# Side-chain preferences at a binding site on MlrC

The target is microcystin degradation protein MlrC from Actinomycetes, and the sequence used may represent just one of its domains.

Target sequence: MNQPRPRIAAIGVFHETNTYSPLPTDLAAFRRRGLMRGSAWVDAFAGTRTVGGGFLAGAAEAGLDLIGVFGAYATPAGLVTAEAMDVIIDGIRTGLDRAGAVDGVLLELHGALVADRYADAEQTILTLLRNRLGDRPIIAVTDLHANVRTGRLSELDALIGYRTNPHVDTFDRGRDAALIMGRVLRGASR

The site combines an exposed β-strand, a neighbouring helix bearing both hydrophobic and charged side chains, and nearby loops. The binder is a 65-residue miniprotein.

Starting binder: MSFVIESDEDLREFLSFMDGLGFELLSVVDDDDADDFYENLARGELLVVIPFPDGSRYVFRFRKR

Backbone model:
């Protein structure tokens, strides 16, 4: 088969918000821990034992071209500021524009991110992705049991959960996500 | 829909692929009834939303062995 490899956007937005903390999680907090655009995403995760490392390994196994788009990671703290969340939303949007046509998205979310002036920050991300992808697959890996509403269900093709208590191999979950993406894309060929 | 099951054979092939990755099918519910699956997702569990040709959508719950 002489078809080009499917192009899959890799995106991560990961923050465990502690709503009891008075210290907001601002843009600087994301910059200190990890704020990545484009190929910097791949540089950060290649060879690591993380969900992102698993995305990369599984994509290689499945014959997918994984395109780093955007990553925003911060240490658990208080409410994510509206400014930081606006930057995250814009970073995803502009990163997808720069990536060009993609066949799907592999997404890491925490499941508990709360941002100022956003009713549901993680749902906002999912709606943006669905609008950009149309019917193309969006597969997410999340850290916690999120209270996933019907709206989040309608925006995902698969959701893989893991829990950090007890220990869960985040790399393996990322790898599984990428392998499943490969199968979904082969099954969707018409 | 990018992920469509159109026949019993399609379903068997998908389930066989998932089994090969170590995922055991635990249950299937109509998408309209799936809130409990999402609210109670456990470690190593996977939910896949599968549309069928009649427009219905089902959520398949798997557990990694």
């Amino acid at each position: 088969m002489n078809q080009p490899r499917p192009r899959i956007a890799a995106i991560g937005v990961f923050h465990e918000t502690n709503t009891y903390s008075p210290l907001p999680t601002d843009l600087a907090a994301f910059r200190r821990r990890g704020l990545m655009r484009g190929s910097a995403w791949v540089d950060a995760f290649a060879g690591t034992r993380t969900v992102g490392g698993g995305f990369l390994a599984g994509a290689a196994e499945a014959g997918l071209d994984l395109i780093g788009v955007f990553g925003a990671y911060a240490t658990p703290a208080g409410l994510v500021t509206a400014e930081a969340m606006d930057v995250i939303i814009d970073g995803i949007r502009t990163g997808l524009d720069r990536a060009g046509a993609v066949d799907g998205v592999l997404l890491e979310l925490h499941g508990a991110l709360v941002a100022d002036r956003y009713a549901d920050a993680e749902q906002t991300i999912l709606t943006l992705l669905r609008n950009r992808l149309g019917d193309r697959p969006i597969i997410a890996v999340t850290d916690l049991h999120a209270n996933v509403r019907t709206g989040r269900l309608s925006e995902l093709d698969a959701l893989i959960g893991y829990r950090t208590n007890p220990h869960v191999d985040t790399f393996d979950r990322g790898r599984d996500a990428a392998l499943i993406m490969g199968r979904v894309l082969r099954g969707a060929s018409r | 829909m990018s992920f469509v099951i159109e026949s019993d054979e399609d379903l068997r092939e998908f389930l066989s692929f998932m089994d090969g990755l170590g995922f055991e099918l635990l249950s299937v519910v109509d998408d309209d009834d799936a809130d409990d699956f999402y609210e109670n997702l456990a470690r190593g569990e996977l939910l896949v939303v599968i549309p069928f040709p009649d427009g219905s959508r089902y959520v398949f719950r798997f557990r990694k062995r």

All structures and effects described here come from computational prediction, and none has been checked by experiment. Each mutant carries substitutions in the binder and is compared with the running best, initially the starting design.

## The paired strands

The first mutant is Leu41Ala+Leu47Ile. Binder Leu41 rests on target Leu159, to which binder Leu47, in the second strand, makes a backbone hydrogen bond. Predicted binding is reduced. The mutant cannot be placed reliably on the target, so its contacts are unknown. Lost hydrophobic bulk at position 41 or altered branching at 47 could be responsible.

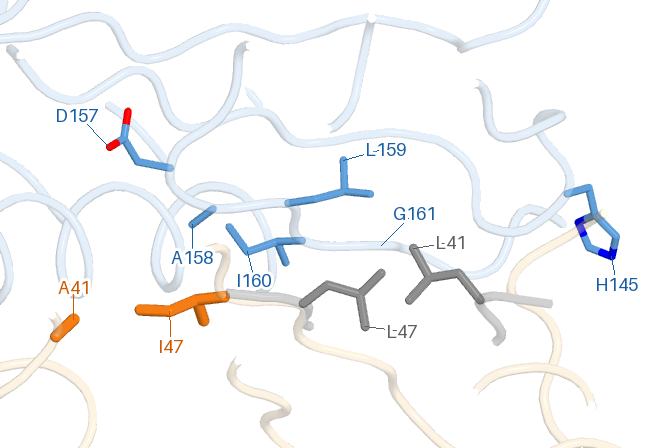
Leu41Ala+Leu47Ile near target Ala158, Leu159 and Ile160, with old side chains in gray, new ones in orange and target residues in blue. Only one of the repeated predictions is pictured each time, with dashes for its possible hydrogen bonds; the text counts only contacts that most of the models share.

In Glu45Leu+Leu46Met+Arg57Trp, binder Glu45 originally forms a backbone hydrogen bond with target Gly161, Leu46 lies against target Ile160, and Arg57 grazes target Leu153 and Ser154. Predicted binding is greatly reduced. Again no dependable pose emerges. The strand pairing may be disturbed, although the three substitutions cannot be separated.

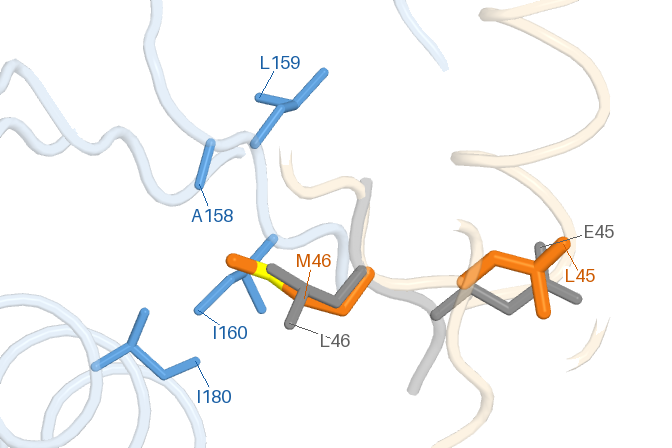
Glu45Leu and Leu46Met, laid onto the earlier pose, near target Leu159, Ile160 and Ile180.

Leu46Phe+Leu47Glu replaces the binder leucines that meet target Ile160 and the backbone of target Leu159. The result is a large reduction in predicted binding, with an uncertain pose. An aromatic ring may crowd the interface, and a carboxylate would be costly to bury in these hydrophobic surroundings. The starting design remains the running best.

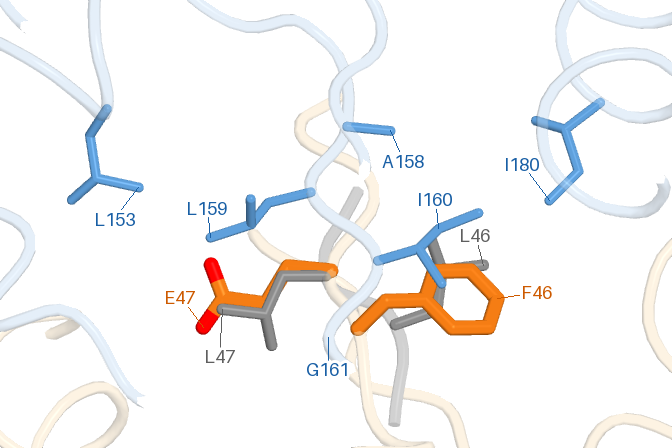
Leu46Phe+Leu47Glu, laid onto the earlier pose, near target Leu153, Leu159 and Ile160.

## The periphery

Arg61Gln alters a residue of the binder's third strand that has no persistent contact with the target. Predicted binding is greatly improved, and this mutant becomes the running best. The glutamine also makes no lasting contact, although binder Leu47 now packs against target Leu153. Removing a positive charge might suit this arginine-rich site or help the binder's sheet settle, but the contacts do not establish why the effect is so large.

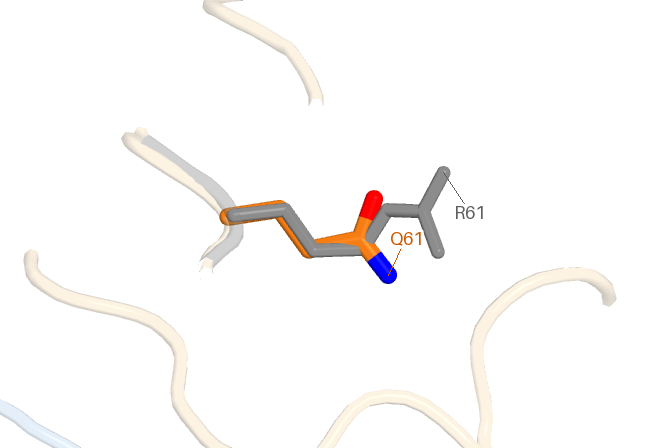
Arg61Gln, with no target residue close enough to be drawn.

Asp10Thr+Glu13Ala replaces two acidic residues in the binder's first helix, both salt-bridged to target Arg190. Here predicted binding is sharply reduced. Both bridges vanish and the pose shifts, separating binder Ser2, Phe17 and Leu47 from target Asp135, Leu179 and Leu153, respectively. The acidic pair probably helps to orient the binder.

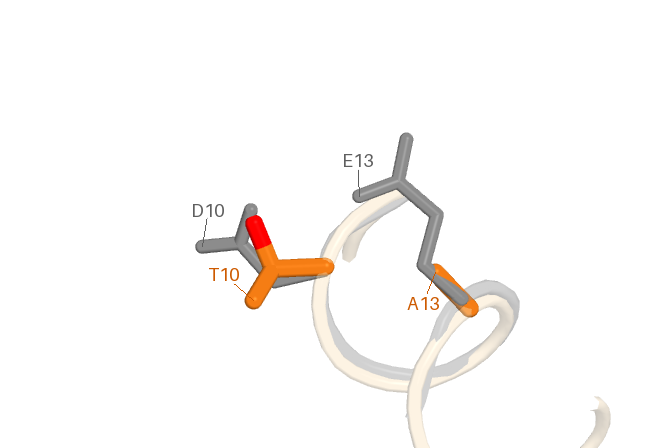
Asp10Thr+Glu13Ala, with the old binder laid onto the new pose and no target residue near enough to draw.

## The face against the target helix

Phe23Tyr adds a hydroxyl to a ring in the binder's first strand that lies against target Asp176. Predicted binding is essentially unchanged, and the substitution is not kept. The tyrosine preserves the packing and adds a hydrogen bond to Asp176, which may do little more than replace bonds to water.

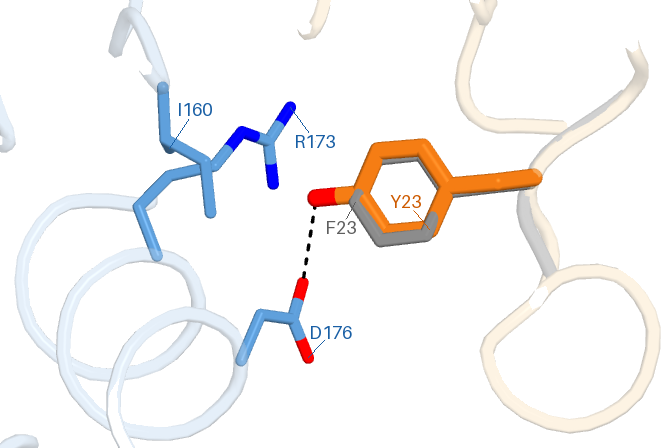
Phe23Tyr near target Ile160, Arg173 and Asp176.

Phe17Asp concerns a ring in the binder's first helix that spans target Leu179, Ile180 and Arg183. This reduces predicted binding. The aspartate touches Arg183 and forms a salt bridge with it, but reaches neither hydrophobic residue. Elsewhere, binder Phe23 gains contact with target Ile180, while binder Ser2 and Lys64 lose their packing against target Asp135 and Arg173. The ion pair apparently cannot replace a broad nonpolar contact.

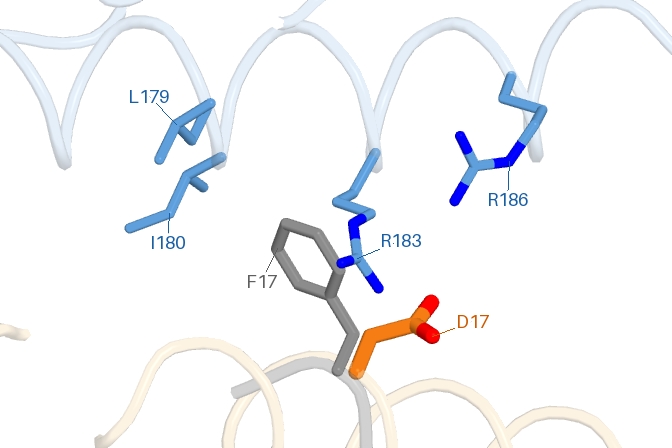
Phe17Asp near target Leu179, Ile180 and Arg183.

Phe3Tyr+Phe14Trp+Leu21Ala samples the same face more widely. Binder Phe3 contacts target Val184 and Gly187, Phe14 contacts target Arg183, and Leu21 contacts target Leu179 and Ile180. Predicted binding is reduced for the combination. The tyrosine keeps only Val184, the tryptophan reaches Val184 as well as Arg183, and the alanine loses hold of the target. Lost packing at position 21 is a plausible cause, though it is not tested alone.

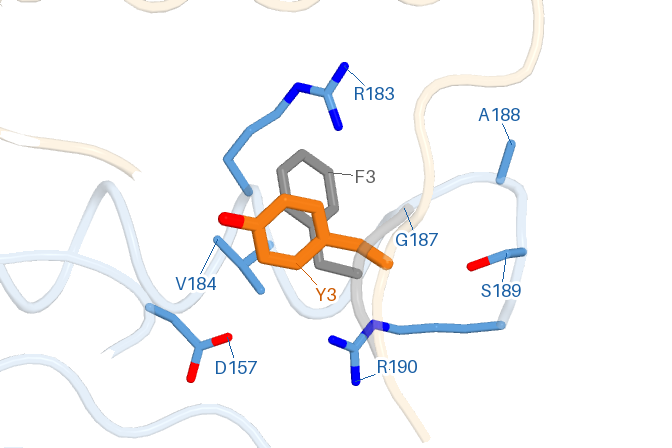
Phe3Tyr near target Arg183, Val184 and Gly187.

Glu13Leu+Phe17Met changes both a binder residue salt-bridged to target Arg190 and the ring covering target Leu179, Ile180 and Arg183. Predicted binding is reduced. The binder adopts a different pose, in which neither new side chain consistently meets the target. Losing the charge, the ring or both may leave the first helix poorly anchored.

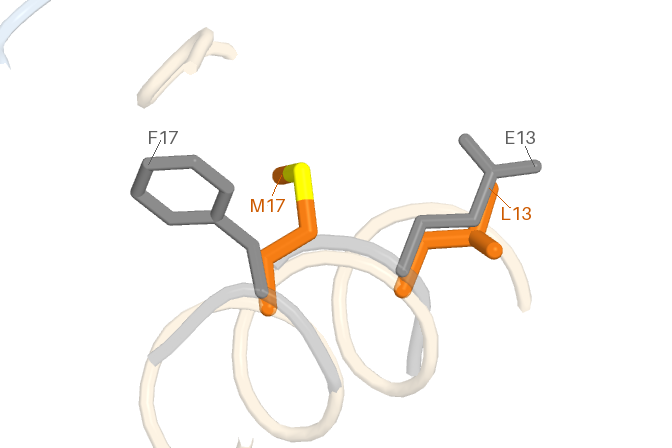
Glu13Leu+Phe17Met, with the old binder laid onto the new pose and no target residue near enough to draw.

In Met18Leu+Asp30Glu+Tyr58Lys, only binder Met18 starts with a steady target contact, to Ile180. The combination improves predicted binding, and all three substitutions join Arg61Gln in the running best. The leucine keeps the Ile180 contact, while positions 30 and 58 still have no stable partner. Binder Leu21 loses target Ile180, and binder Glu45 approaches the like-charged target Asp169. The less flexible leucine might fit better, but the contacts offer no clear explanation, and no single substitution can take the credit.

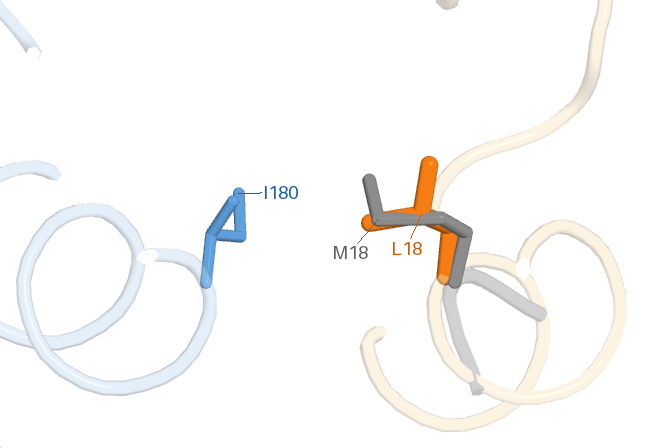
Met18Leu beside target Ile180.

Phe17Leu puts an aliphatic side chain in place of the binder ring that covers target Leu179, Ile180 and Arg183. A large reduction in predicted binding follows. The leucine retains only Arg183. Binder Phe14 loses its packing against that arginine and binder Val49 its packing against target Asp157, while the Glu45 approach to target Asp169 also disappears. Taken with the aspartate and methionine mutants, this suggests that position 17 needs the breadth of the ring, and that hydrophobicity alone is insufficient.

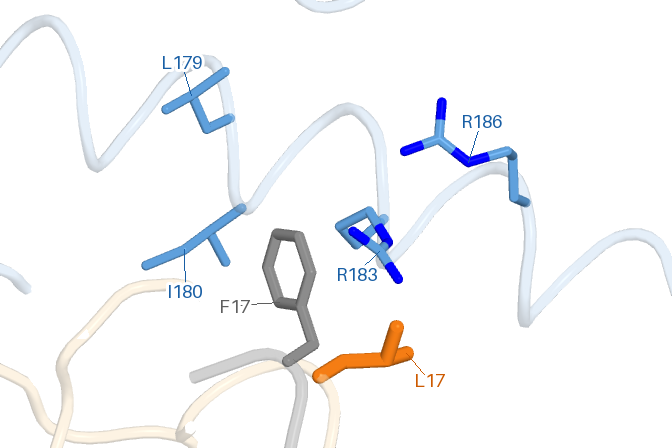
Phe17Leu near target Leu179, Ile180 and Arg183.

## The binder's second helix and loops

Ala42Gln+Pro53Ala changes two binder loop residues, neither in regular contact with the target. Predicted binding is about the same, so neither is adopted here. The glutamine hydrogen-bonds to the backbone of target Leu144, the new alanine finds no steady partner, and binder Tyr38 gains contact with target Ala146. These additions may be too peripheral to matter.

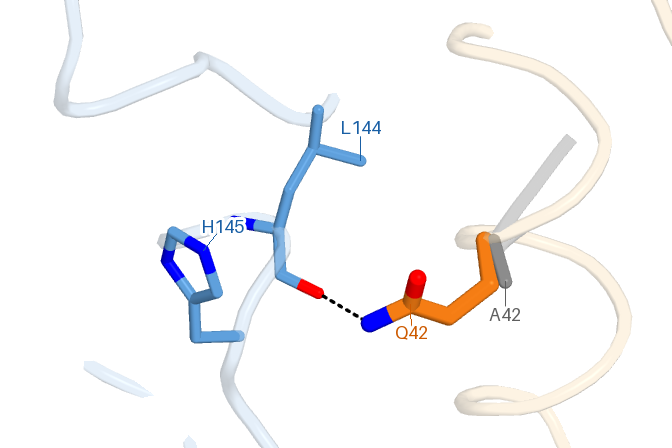
Ala42Gln near target Leu144 and His145.

Ala42Gln is next made alone, replacing the same uninvolved binder alanine. It leaves predicted binding effectively unchanged, and the running best stands. This time the glutamine has no lasting target contact, suggesting that its bond to target Leu144 is easily lost.

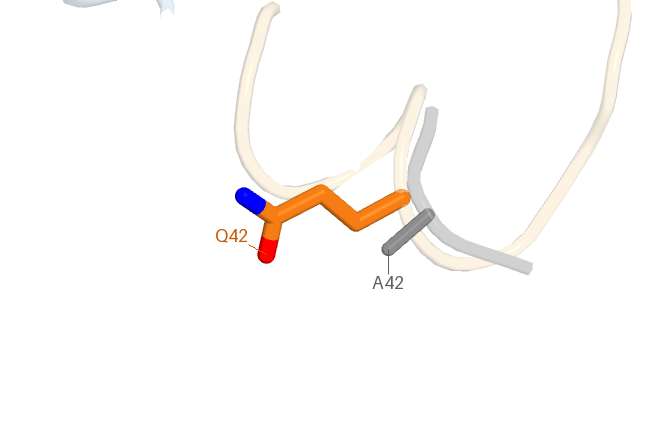
Ala42Gln, with no target residue close enough to be drawn.

Phe37Leu shrinks a side chain in the binder's second helix that rests on target Thr150 and Leu153. Predicted binding is again about level, and the mutant is set aside. The leucine keeps only Leu153, and binder Glu45 no longer lies close to target Asp169. The ring at position 37 appears dispensable.

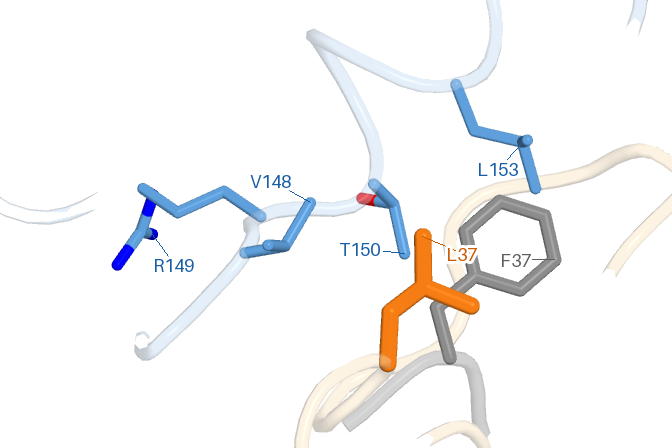
Phe37Leu near target Val148, Thr150 and Leu153.

Glu6Gln+Phe37Ile alters a binder loop residue that just brushes target Arg190, together with the ring on target Thr150 and Leu153. There is no appreciable change in predicted binding, and neither substitution is retained. The glutamine has no steady contact, the isoleucine keeps both of the ring's partners, and binder Glu13 gains a salt bridge to target Arg190. Position 37 thus seems to accept different hydrophobic shapes.

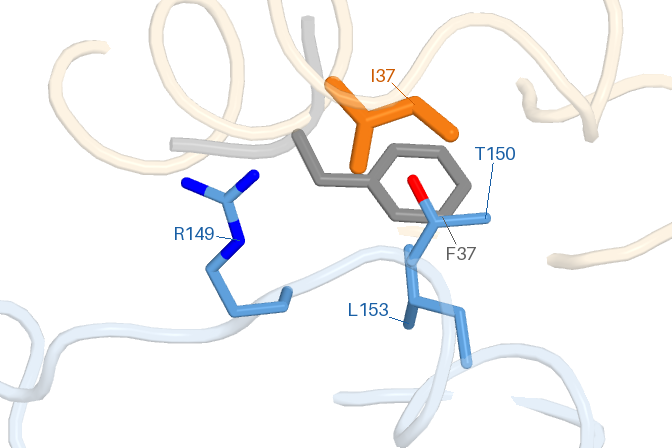
Phe37Ile near target Arg149, Thr150 and Leu153.

Phe37Leu+Ala42Gln combines the replacement of the binder ring on target Thr150 and Leu153 with that of the contact-free loop alanine. Predicted binding is improved, and both are carried forward. The leucine has no persistent target contact and the glutamine only skims target Gly161, but their neighbours engage: binder Arg43 packs against target Tyr162 and Arg163, and binder Gly44 regains a backbone hydrogen bond to Gly161. Binder Glu45 leaves target Asp169, and binder Leu47 loses target Leu153. Since neither substitution helps alone, the pair may act by letting this loop settle against the target strand.

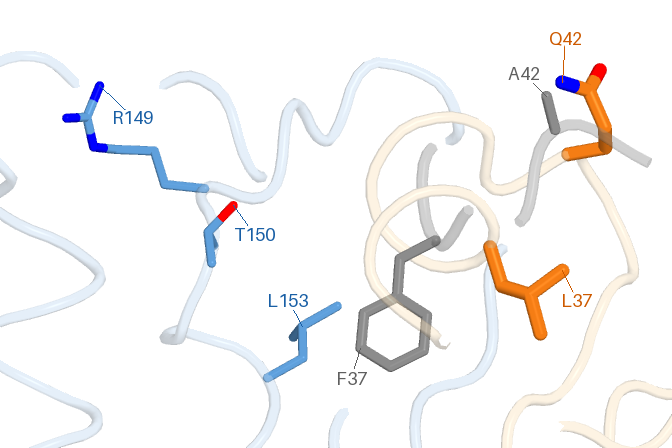
Phe37Leu+Ala42Gln, shown with target Arg149, Thr150 and Leu153.

## What the site favors

The best design overall carries Met18Leu+Asp30Glu+Phe37Leu+Ala42Gln+Tyr58Lys+Arg61Gln. Its predicted binding is greatly improved over the start, and its interface is modelled with confidence.

Final binder: MSFVIESDEDLREFLSFLDGLGFELLSVVEDDDADDLYENLQRGELLVVIPFPDGSRKVFQFRKR

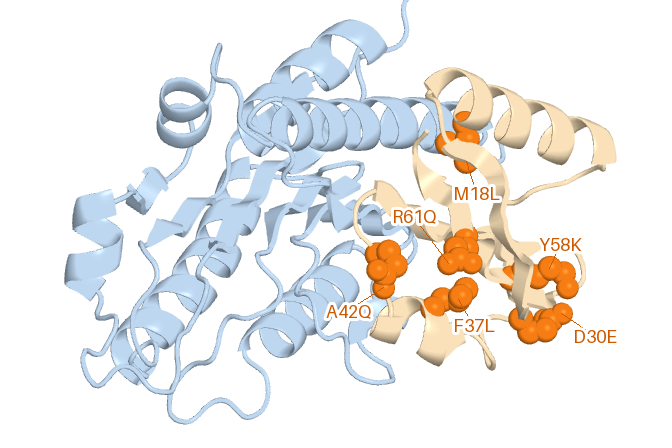
The whole final complex, with the target in pale blue, the binder in pale orange and side chains that differ from the start as orange spheres.

The predictions favor a binder that pairs with the target's exposed strand while covering the adjacent helix. Binder Gly44, Glu45, Leu47 and Val49 supply backbone hydrogen bonds to target Gly161, Leu159 and Asp157, with hydrophobic support from binder Tyr38, Leu41 and Leu46. Leucine is the safest choice at binder positions 41, 46 and 47, although these are varied only in combinations.

Against the target helix, the clearest preference is for phenylalanine at binder position 17, spanning target Leu179, Ile180 and Arg183. Binder Phe3, Phe14, Leu18 and Leu21 extend this nonpolar surface, and position 23 accepts phenylalanine or tyrosine. At the margins, binder Lys64 pairs with target Asp176, and acidic residues at binder positions 10 and 13 appear worth keeping. Glutamine is favored over arginine at binder position 61, as is leucine at 37 when accompanied by glutamine at 42.

The predictions argue against shrinking or charging binder position 17, disrupting the leucines of the pairing strand, or removing both acidic residues at 10 and 13. They also caution against counting on an added hydrogen bond or salt bridge, especially one gained at the expense of hydrophobic packing.